Side-chain swaps in a nanobody against a Moorena DUF4327 protein

The nanobody covers a largely helical face of the DUF4327 domain-containing protein from Moorena. Tryptophans, leucines and a loop methionine make much of this surface hydrophobic, with lysines and acidic residues alongside. All structures and binding outcomes here are computed predictions rather than measurements.

Target: MTQTVTHPMVKLQRHVRSLAESKIIKPSDSLWKIALLYGDEWSYWKQELTEFGFTMQDPISDLLAVEAWDEE

Starting nanobody: EVQLVESGGGLVQPGGSLTLSCAASGSISGIEATAWYRQAPGKKRELVAGINPGGETLYMDSVKGRFTISRDNAKNSVYLQMNSLRAEDTAVYYCAALVLYGRRPGSFYWGQGTLVTVSS

Co-folded model of the target and the binder:
């Protein structure tokens, strides 16, 4: 079995999904809530989100719907 | 550039109340969200509460029901009303703004902090 390297954004999706399951956020909430939850660590994640075209007004459900994080 | 100035910190007894203020100035039209964070000695800075320009809020479970974040658009200010204070609320409280440039995910700007001490 070949073990693939997990794309960093998969880790973000897992954490965000856990927050939604715990009802800390809702899938209909906007991504700015995620930025606040990450705080000092946001500078790391904002670059990736920009490269995939997300905005802070987009719903969290859009982030959670991504099935593959292939970059060109 | 965005400048944030916090005020209202101080010494308060357990069970007491305190109101923090955060005044924003500079290029404030790009602010997507404003939040309060806190940092206790030896700990990393953690989110307390946040609010967007439309008034939608987010509270962490540790403060829900005790703290209220609000905004005054005319004064470009955000407030944190802290009630039922406990010793574990002792920290330096920071105001932060998430600022957009165009449609890109933005950067944080941070205030200098205001100390809240909850002690008998």
């Amino acid at each position: 079995m070949t073990q693939t390297v997990t794309h960093p954004m998969v880790k973000l999706q897992r954490h965000v999904r856990s927050l939604a399951e715990s009802k800390i956020i809702k899938p209909s909430d906007s991504l700015w809530k995620i930025a606040l939850l990450y705080g000092d660590e946001w500078s790391y994640w904002k670059q990736e989100l920009t490269e995939f075209g997300f905005t802070m007004q987009d719903p969290i459900s859009d982030l959670l719907a991504v099935e593959a994080w292939d970059e060109e | 550039e965005v400048q944030l100035v916090e005020s209202g910190g101080g010494l308060v007894q357990p069970g007491g109340s305190l109101t923090l203020s955060c005044a924003a100035s500079g290029s404030i039209s790009g602010i997507e969200a404003t939040a309060w964070y806190r940092q206790a000695p030896g700990k990393k800075r953690e989110l307390v509460a946040g609010i967007n320009p439309g008034g939608e809020t987010l509270y962490m479970d540790s403060v829900k029901g005790r703290f209220t974040i609000s905004r005054d658009n005319a004064k470009n200010s955000v407030y944190l009303q802290m009630n039922s204070l406990r010793a574990e609320d002792t920290a330096v409280y920071y105001c932060a703004a998430l600022v957009l440039y165009g449609r890109r995910p933005g950067s944080f700007y941070w205030g200098q902090g205001t100390l809240v001490t909850v002690s008998s």

Numbering runs sequentially along each chain rather than by an antibody scheme. Each trial alters the working design, the best nanobody so far, and is compared with it.

1. E32Y/L58Y. In CDR1, Glu32 lies against target Met56 and hydrogen-bonds to Gln57; in CDR2, Leu58 covers target Lys33 and Leu37. The predicted consequence for complex formation is a large loss. No reliable pose emerges, so crowding by either tyrosine is only a possibility.

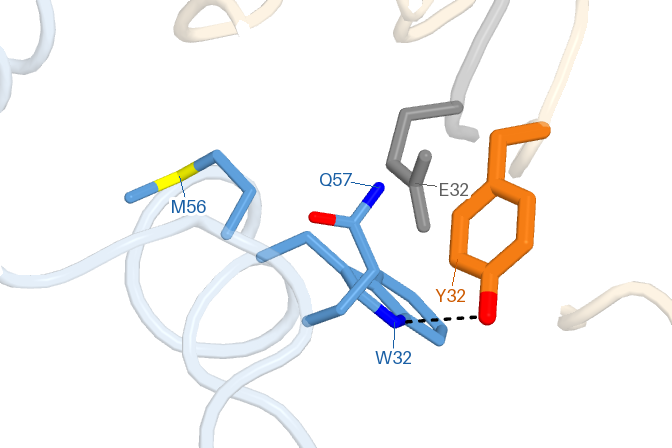
E32Y, with the old side chain gray, the new one orange, and target Trp32, Met56 and Gln57 blue. These views use one predicted model apiece and draw its polar contacts as dashes; the description keeps to bonds found in a majority of the models.

2. L100Y/F108Y. In CDR3, Leu100 grazes target Met56, while Phe108 rests on target Ala35, Leu36, Gly39 and Trp42. The expectation is that binding stays about the same. Tyr100 reaches target Lys46 and Tyr108 hydrogen-bonds to the target backbone, but binder Gly106 loses its bond to target Trp42. Gains and losses may cancel, and neither swap is kept.

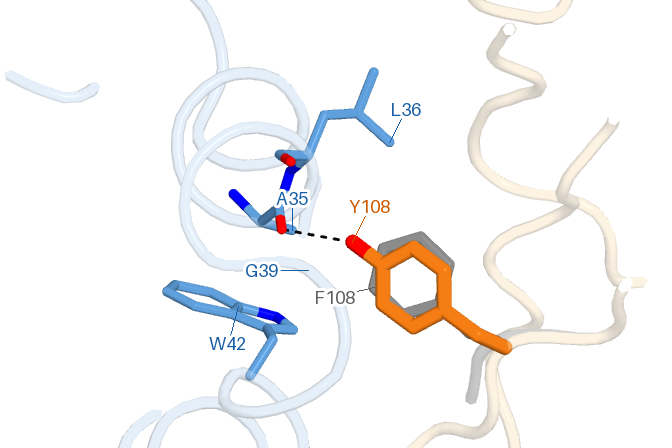
F108Y beside target Ala35, Leu36, Gly39 and Trp42.

3. F108L. This replaces the same ring, spanning target Ala35, Leu36, Gly39 and Trp42. The computed binding outlook is positive, and the swap enters the working design. Leu108 keeps only target Gly39 and Trp42, while binder Tyr37 settles against target Leu36. A smaller hydrophobe perhaps lets its neighbours seat better.

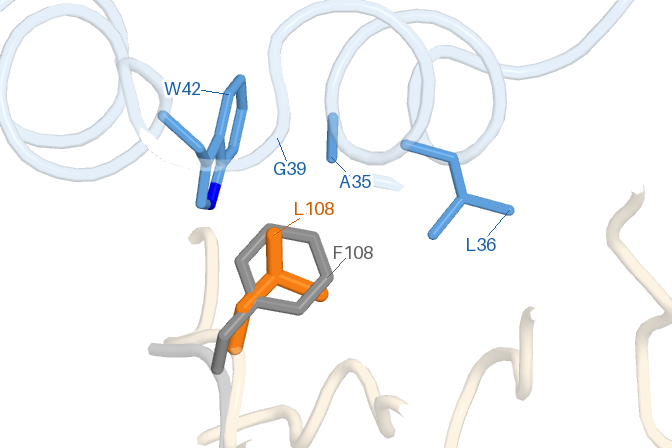
F108L beside target Ala35, Leu36, Gly39 and Trp42.

4. L58Q. Leu58 lies across target Lys33 and Leu37. For complex formation, the prediction is a loss. Gln58 retains the lysine contact but gives up the leucine, suggesting that an amide is a poor cover for this nonpolar patch.

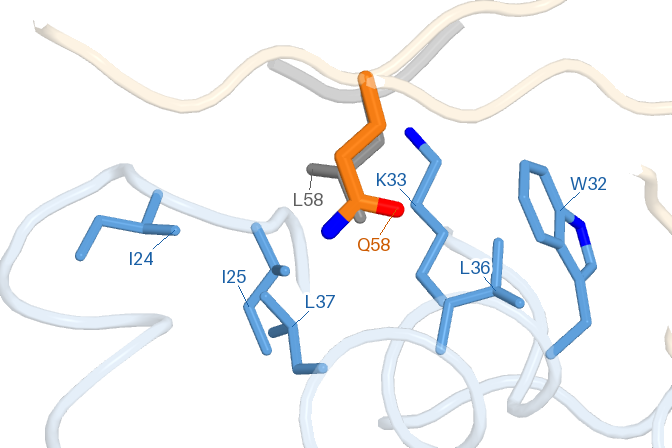
L58Q near target Trp32, Lys33, Leu36 and Leu37.

5. L100Q/G106P. Leu100 now leans on target Met56, and the Gly106 backbone hydrogen-bonds to target Trp42. The pair is expected to strengthen binding, and both carry forward. Gln100 makes no lasting contact, while Pro106 keeps the bond and takes over target Met56 from binder Pro105. Proline may stiffen the loop in a useful shape, though neither swap is tested alone.

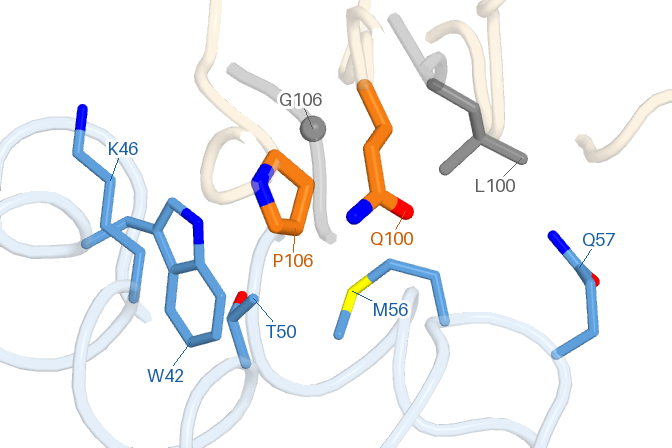
L100Q/G106P with target Trp42, Lys46 and Met56.

6. G50M/E56A. In CDR2, Gly50 skims target Trp32 and Leu36. Glu56 touches target Trp32 and forms a salt bridge with Lys33, close to the like-charged Asp29. The modelled outlook is strongly negative. There is no trustworthy pose to inspect; methionine may simply lack room where glycine fits.

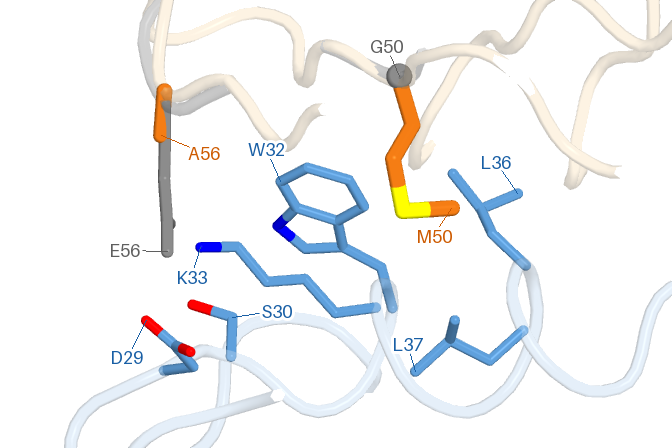
G50M/E56A overlaid on the earlier design's pose, near target Asp29, Trp32, Lys33 and Leu36.

7. E32I/E56S. Glu32 contacts target Met56 and bonds to Gln57, while Glu56 pairs with target Lys33 near Asp29. The predicted effect on the complex is a gain, and both swaps join the working design. Ile32 bridges target Trp32 and Met56, and Ser56 hardly reaches the target. Better hydrophobic burial, relief of charge repulsion, or both could outweigh the lost polar bonds.

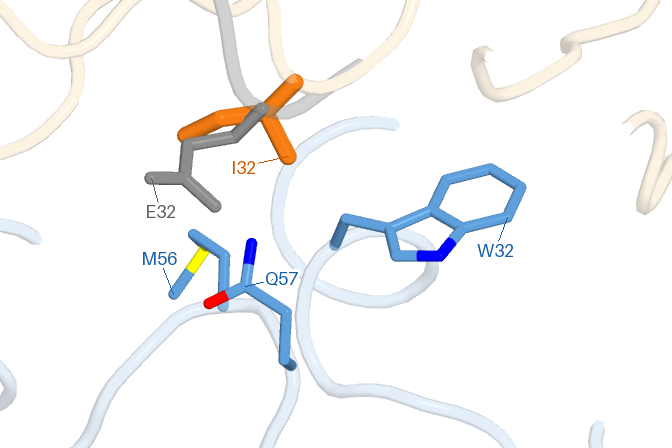
E32I beside target Trp32, Met56 and Gln57.

8. A35S/L108H. The binder's Ala35, in CDR1, touches target Leu36, and Leu108 sits on target Gly39 and Trp42. Binding is expected to be essentially unchanged, so the working design stands. Both replacements preserve those contacts, and His108 adds a bond to the backbone of target Ala35. That bond may only repay the cost of burying polar groups.

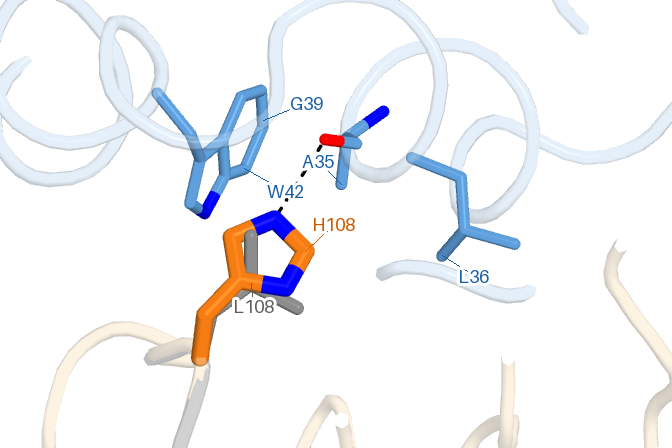
L108H beside target Ala35, Leu36, Gly39 and Trp42.

9. P106M. Pro106 meets target Met56 and bonds through its backbone to Trp42. The computed outlook is sharply negative. Met106 touches target Lys46 and Met56, but the backbone bond disappears, as does the salt bridge from binder Arg45 to target Asp40. The longer, flexible residue probably shifts how the nanobody sits.

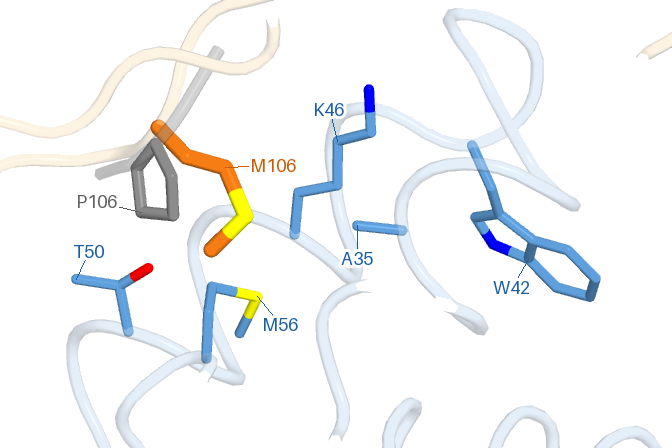
P106M near target Trp42, Lys46 and Met56.

10. I32Y/P106W. Ile32 spans target Trp32 and Met56; Pro106 shares that methionine and bonds to target Trp42. Complex formation is predicted to suffer a large loss. Tyr32 trades target Trp32 for Gln57. Trp106 finds new partners, including target Trp45 and Lys46, but binder Pro105 loses target Lys46 and Gln47. The added bulk seems to displace existing packing.

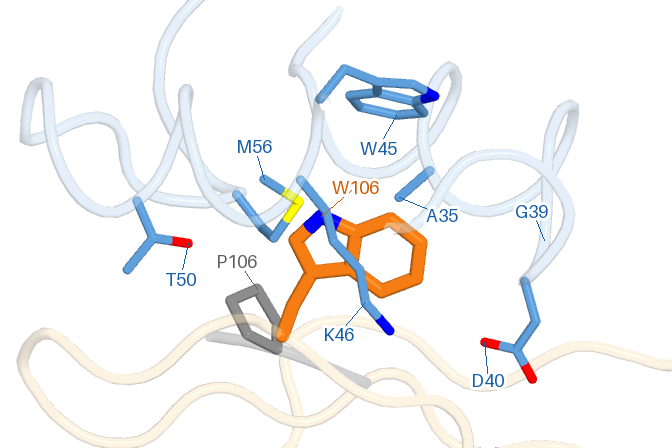
P106W near target Ala35, Trp45, Lys46 and Met56.

11. L108G. Leu108 covers target Gly39 and Trp42. The expectation is much weaker binding. Gly108 holds no steady contact, and nearby Pro106 loses its bond to target Trp42. I read the leucine as both a contact and a support for the loop.

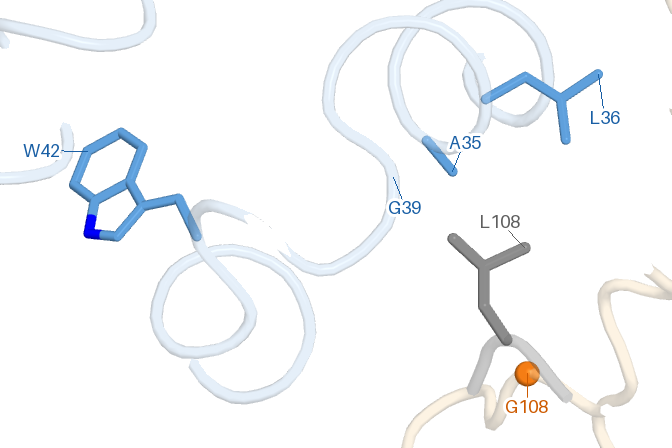
L108G beside target Ala35, Leu36, Gly39 and Trp42.

12. L98T/L108D. In CDR3, Leu98 nestles among target Trp32, Ala35 and Met56, while Leu108 meets target Gly39 and Trp42. The predicted outlook is very poor. Thr98 only brushes target Leu36, and Asp108 forms a salt bridge with target Lys46 instead. An ion pair apparently cannot replace the packing of two leucines.

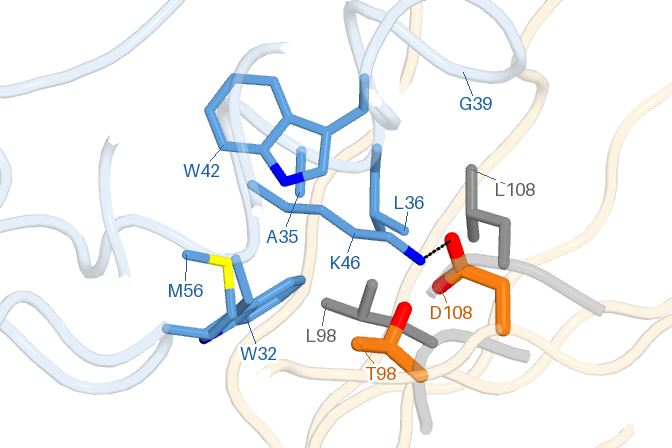
L98T/L108D with target Trp32, Trp42, Lys46 and Met56.

13. R104G/L108E. Arg104, in CDR3, has no stable partner on the target; Leu108 rests on target Gly39 and Trp42. The modelled consequence for binding is a large loss. Gly104 also makes no steady contact, while Glu108 pairs with target Lys46 and binder Pro105 leaves that lysine. The acid may draw the loop out of place, though glycine could loosen it too.

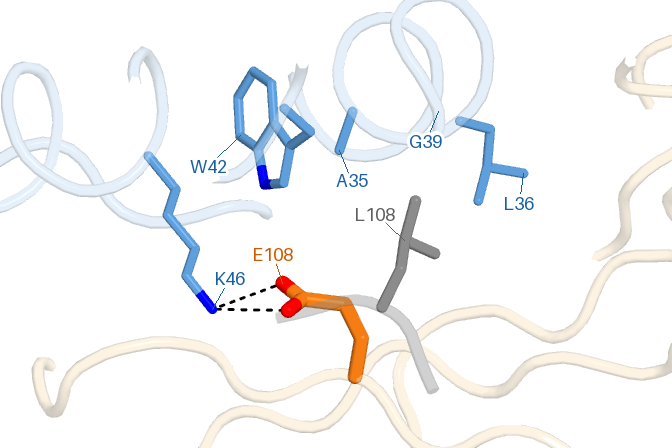
L108E near target Gly39, Trp42 and Lys46.

14. I28T/L108Q. Ile28, in CDR1, has no persistent target contact, and Leu108 lies against target Gly39 and Trp42. These swaps are expected to weaken binding greatly. Thr28 stays unengaged, Gln108 merely grazes the surface, and Pro106 loses its backbone bond. Position 108 is the likelier cause, suggesting that even an uncharged amide fits poorly there.

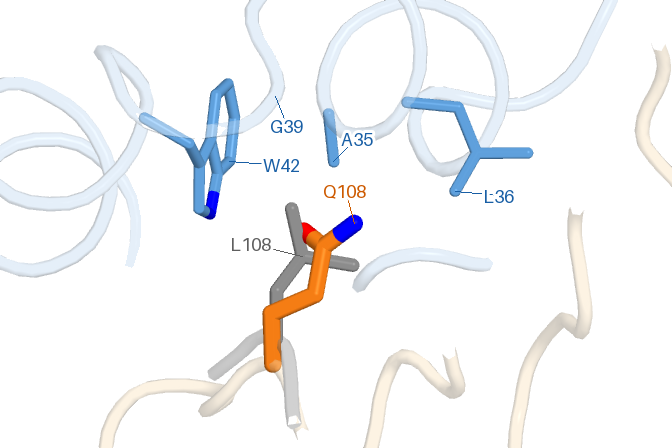
L108Q beside target Ala35, Leu36, Gly39 and Trp42.

15. I32V/L108G. Ile32 touches target Trp32 and Met56, and Leu108 touches target Gly39 and Trp42. The computed outlook is negative. Val32 reaches only the methionine, and Gly108 again offers no packing, which probably drives the loss. Binder Gln100 and Arg103 gain bonds to the target backbone, but the contacts do not clearly explain why valine softens the fall seen with L108G alone.

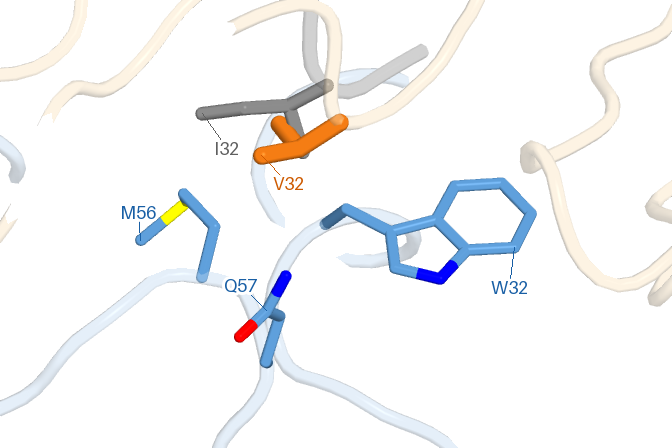
I32V beside target Trp32, Met56 and Gln57.

16. A35V/P105D. Binder Ala35 abuts target Leu36, and Pro105 lies along the target helix at Lys46, Gln47 and Thr50. The prediction for complex formation is a large loss. No dependable pose results. Valine may crowd its site, or aspartate may spoil the loop's fit against the helix.

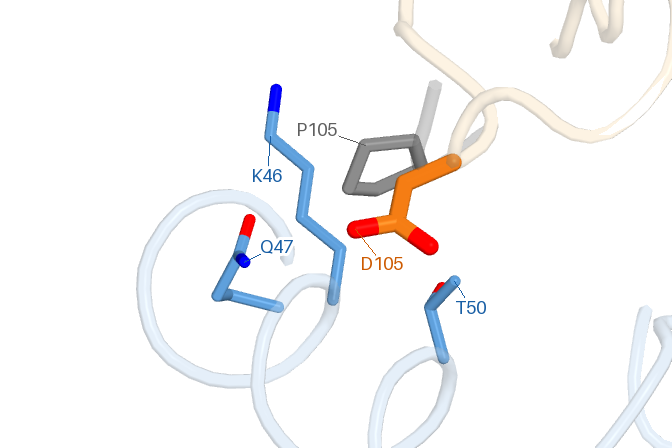
P105D overlaid on the earlier design's pose, beside target Lys46, Gln47 and Thr50.

17. I32Q. Ile32 rests on target Trp32 and Met56. The swap is expected to weaken binding. Gln32 keeps the methionine and hydrogen-bonds to target Gln57, much as the original glutamate does, but leaves the tryptophan. Hydrophobic packing appears to be worth more here than those bonds.

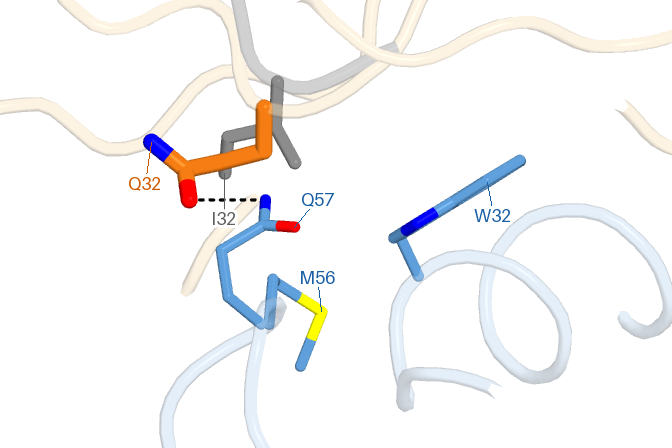
I32Q beside target Trp32, Met56 and Gln57.

The best design overall comes from trial 7. It carries E32I/E56S/L100Q/G106P/F108L and is predicted to bind far better than the start, with a confidently modelled interface.

Final nanobody: EVQLVESGGGLVQPGGSLTLSCAASGSISGIIATAWYRQAPGKKRELVAGINPGGSTLYMDSVKGRFTISRDNAKNSVYLQMNSLRAEDTAVYYCAALVQYGRRPPSLYWGQGTLVTVSS

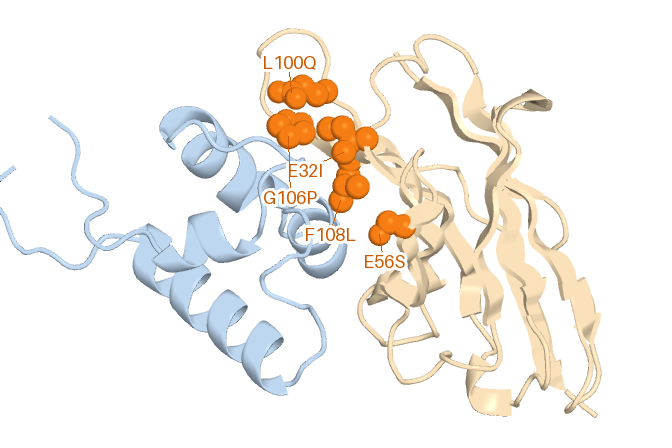
The final complex, with the target pale blue, the binder pale orange, and side chains that differ from the start as orange spheres.

Against this target, the predictions favor compact hydrophobic side chains. Binder Ile32 and Leu98 cover target Trp32 and Met56, while Leu58 and the framework's Tyr37, Leu47 and Met60 share the patch at target Leu36 and Leu37. In CDR3, Pro105 lies along a helix, Pro106 holds a backbone bond to target Trp42, and Leu108 covers target Gly39 and Trp42. Histidine at 108 is tolerated alongside A35S. Polar links run from binder Arg45 to target Asp40 and from binder Ser107 to target Lys46, and binder positions 56 and 100 accept neutral polar residues that make little contact.

The predictions argue against glutamine at binder positions 32 or 58, bulky residues at 106, and glycine at 108. Acids or glutamine at 108 also look unfavorable, though they appear only in paired swaps. Above all, they disfavor trading well-seated hydrophobic packing for an extra hydrogen bond or salt bridge.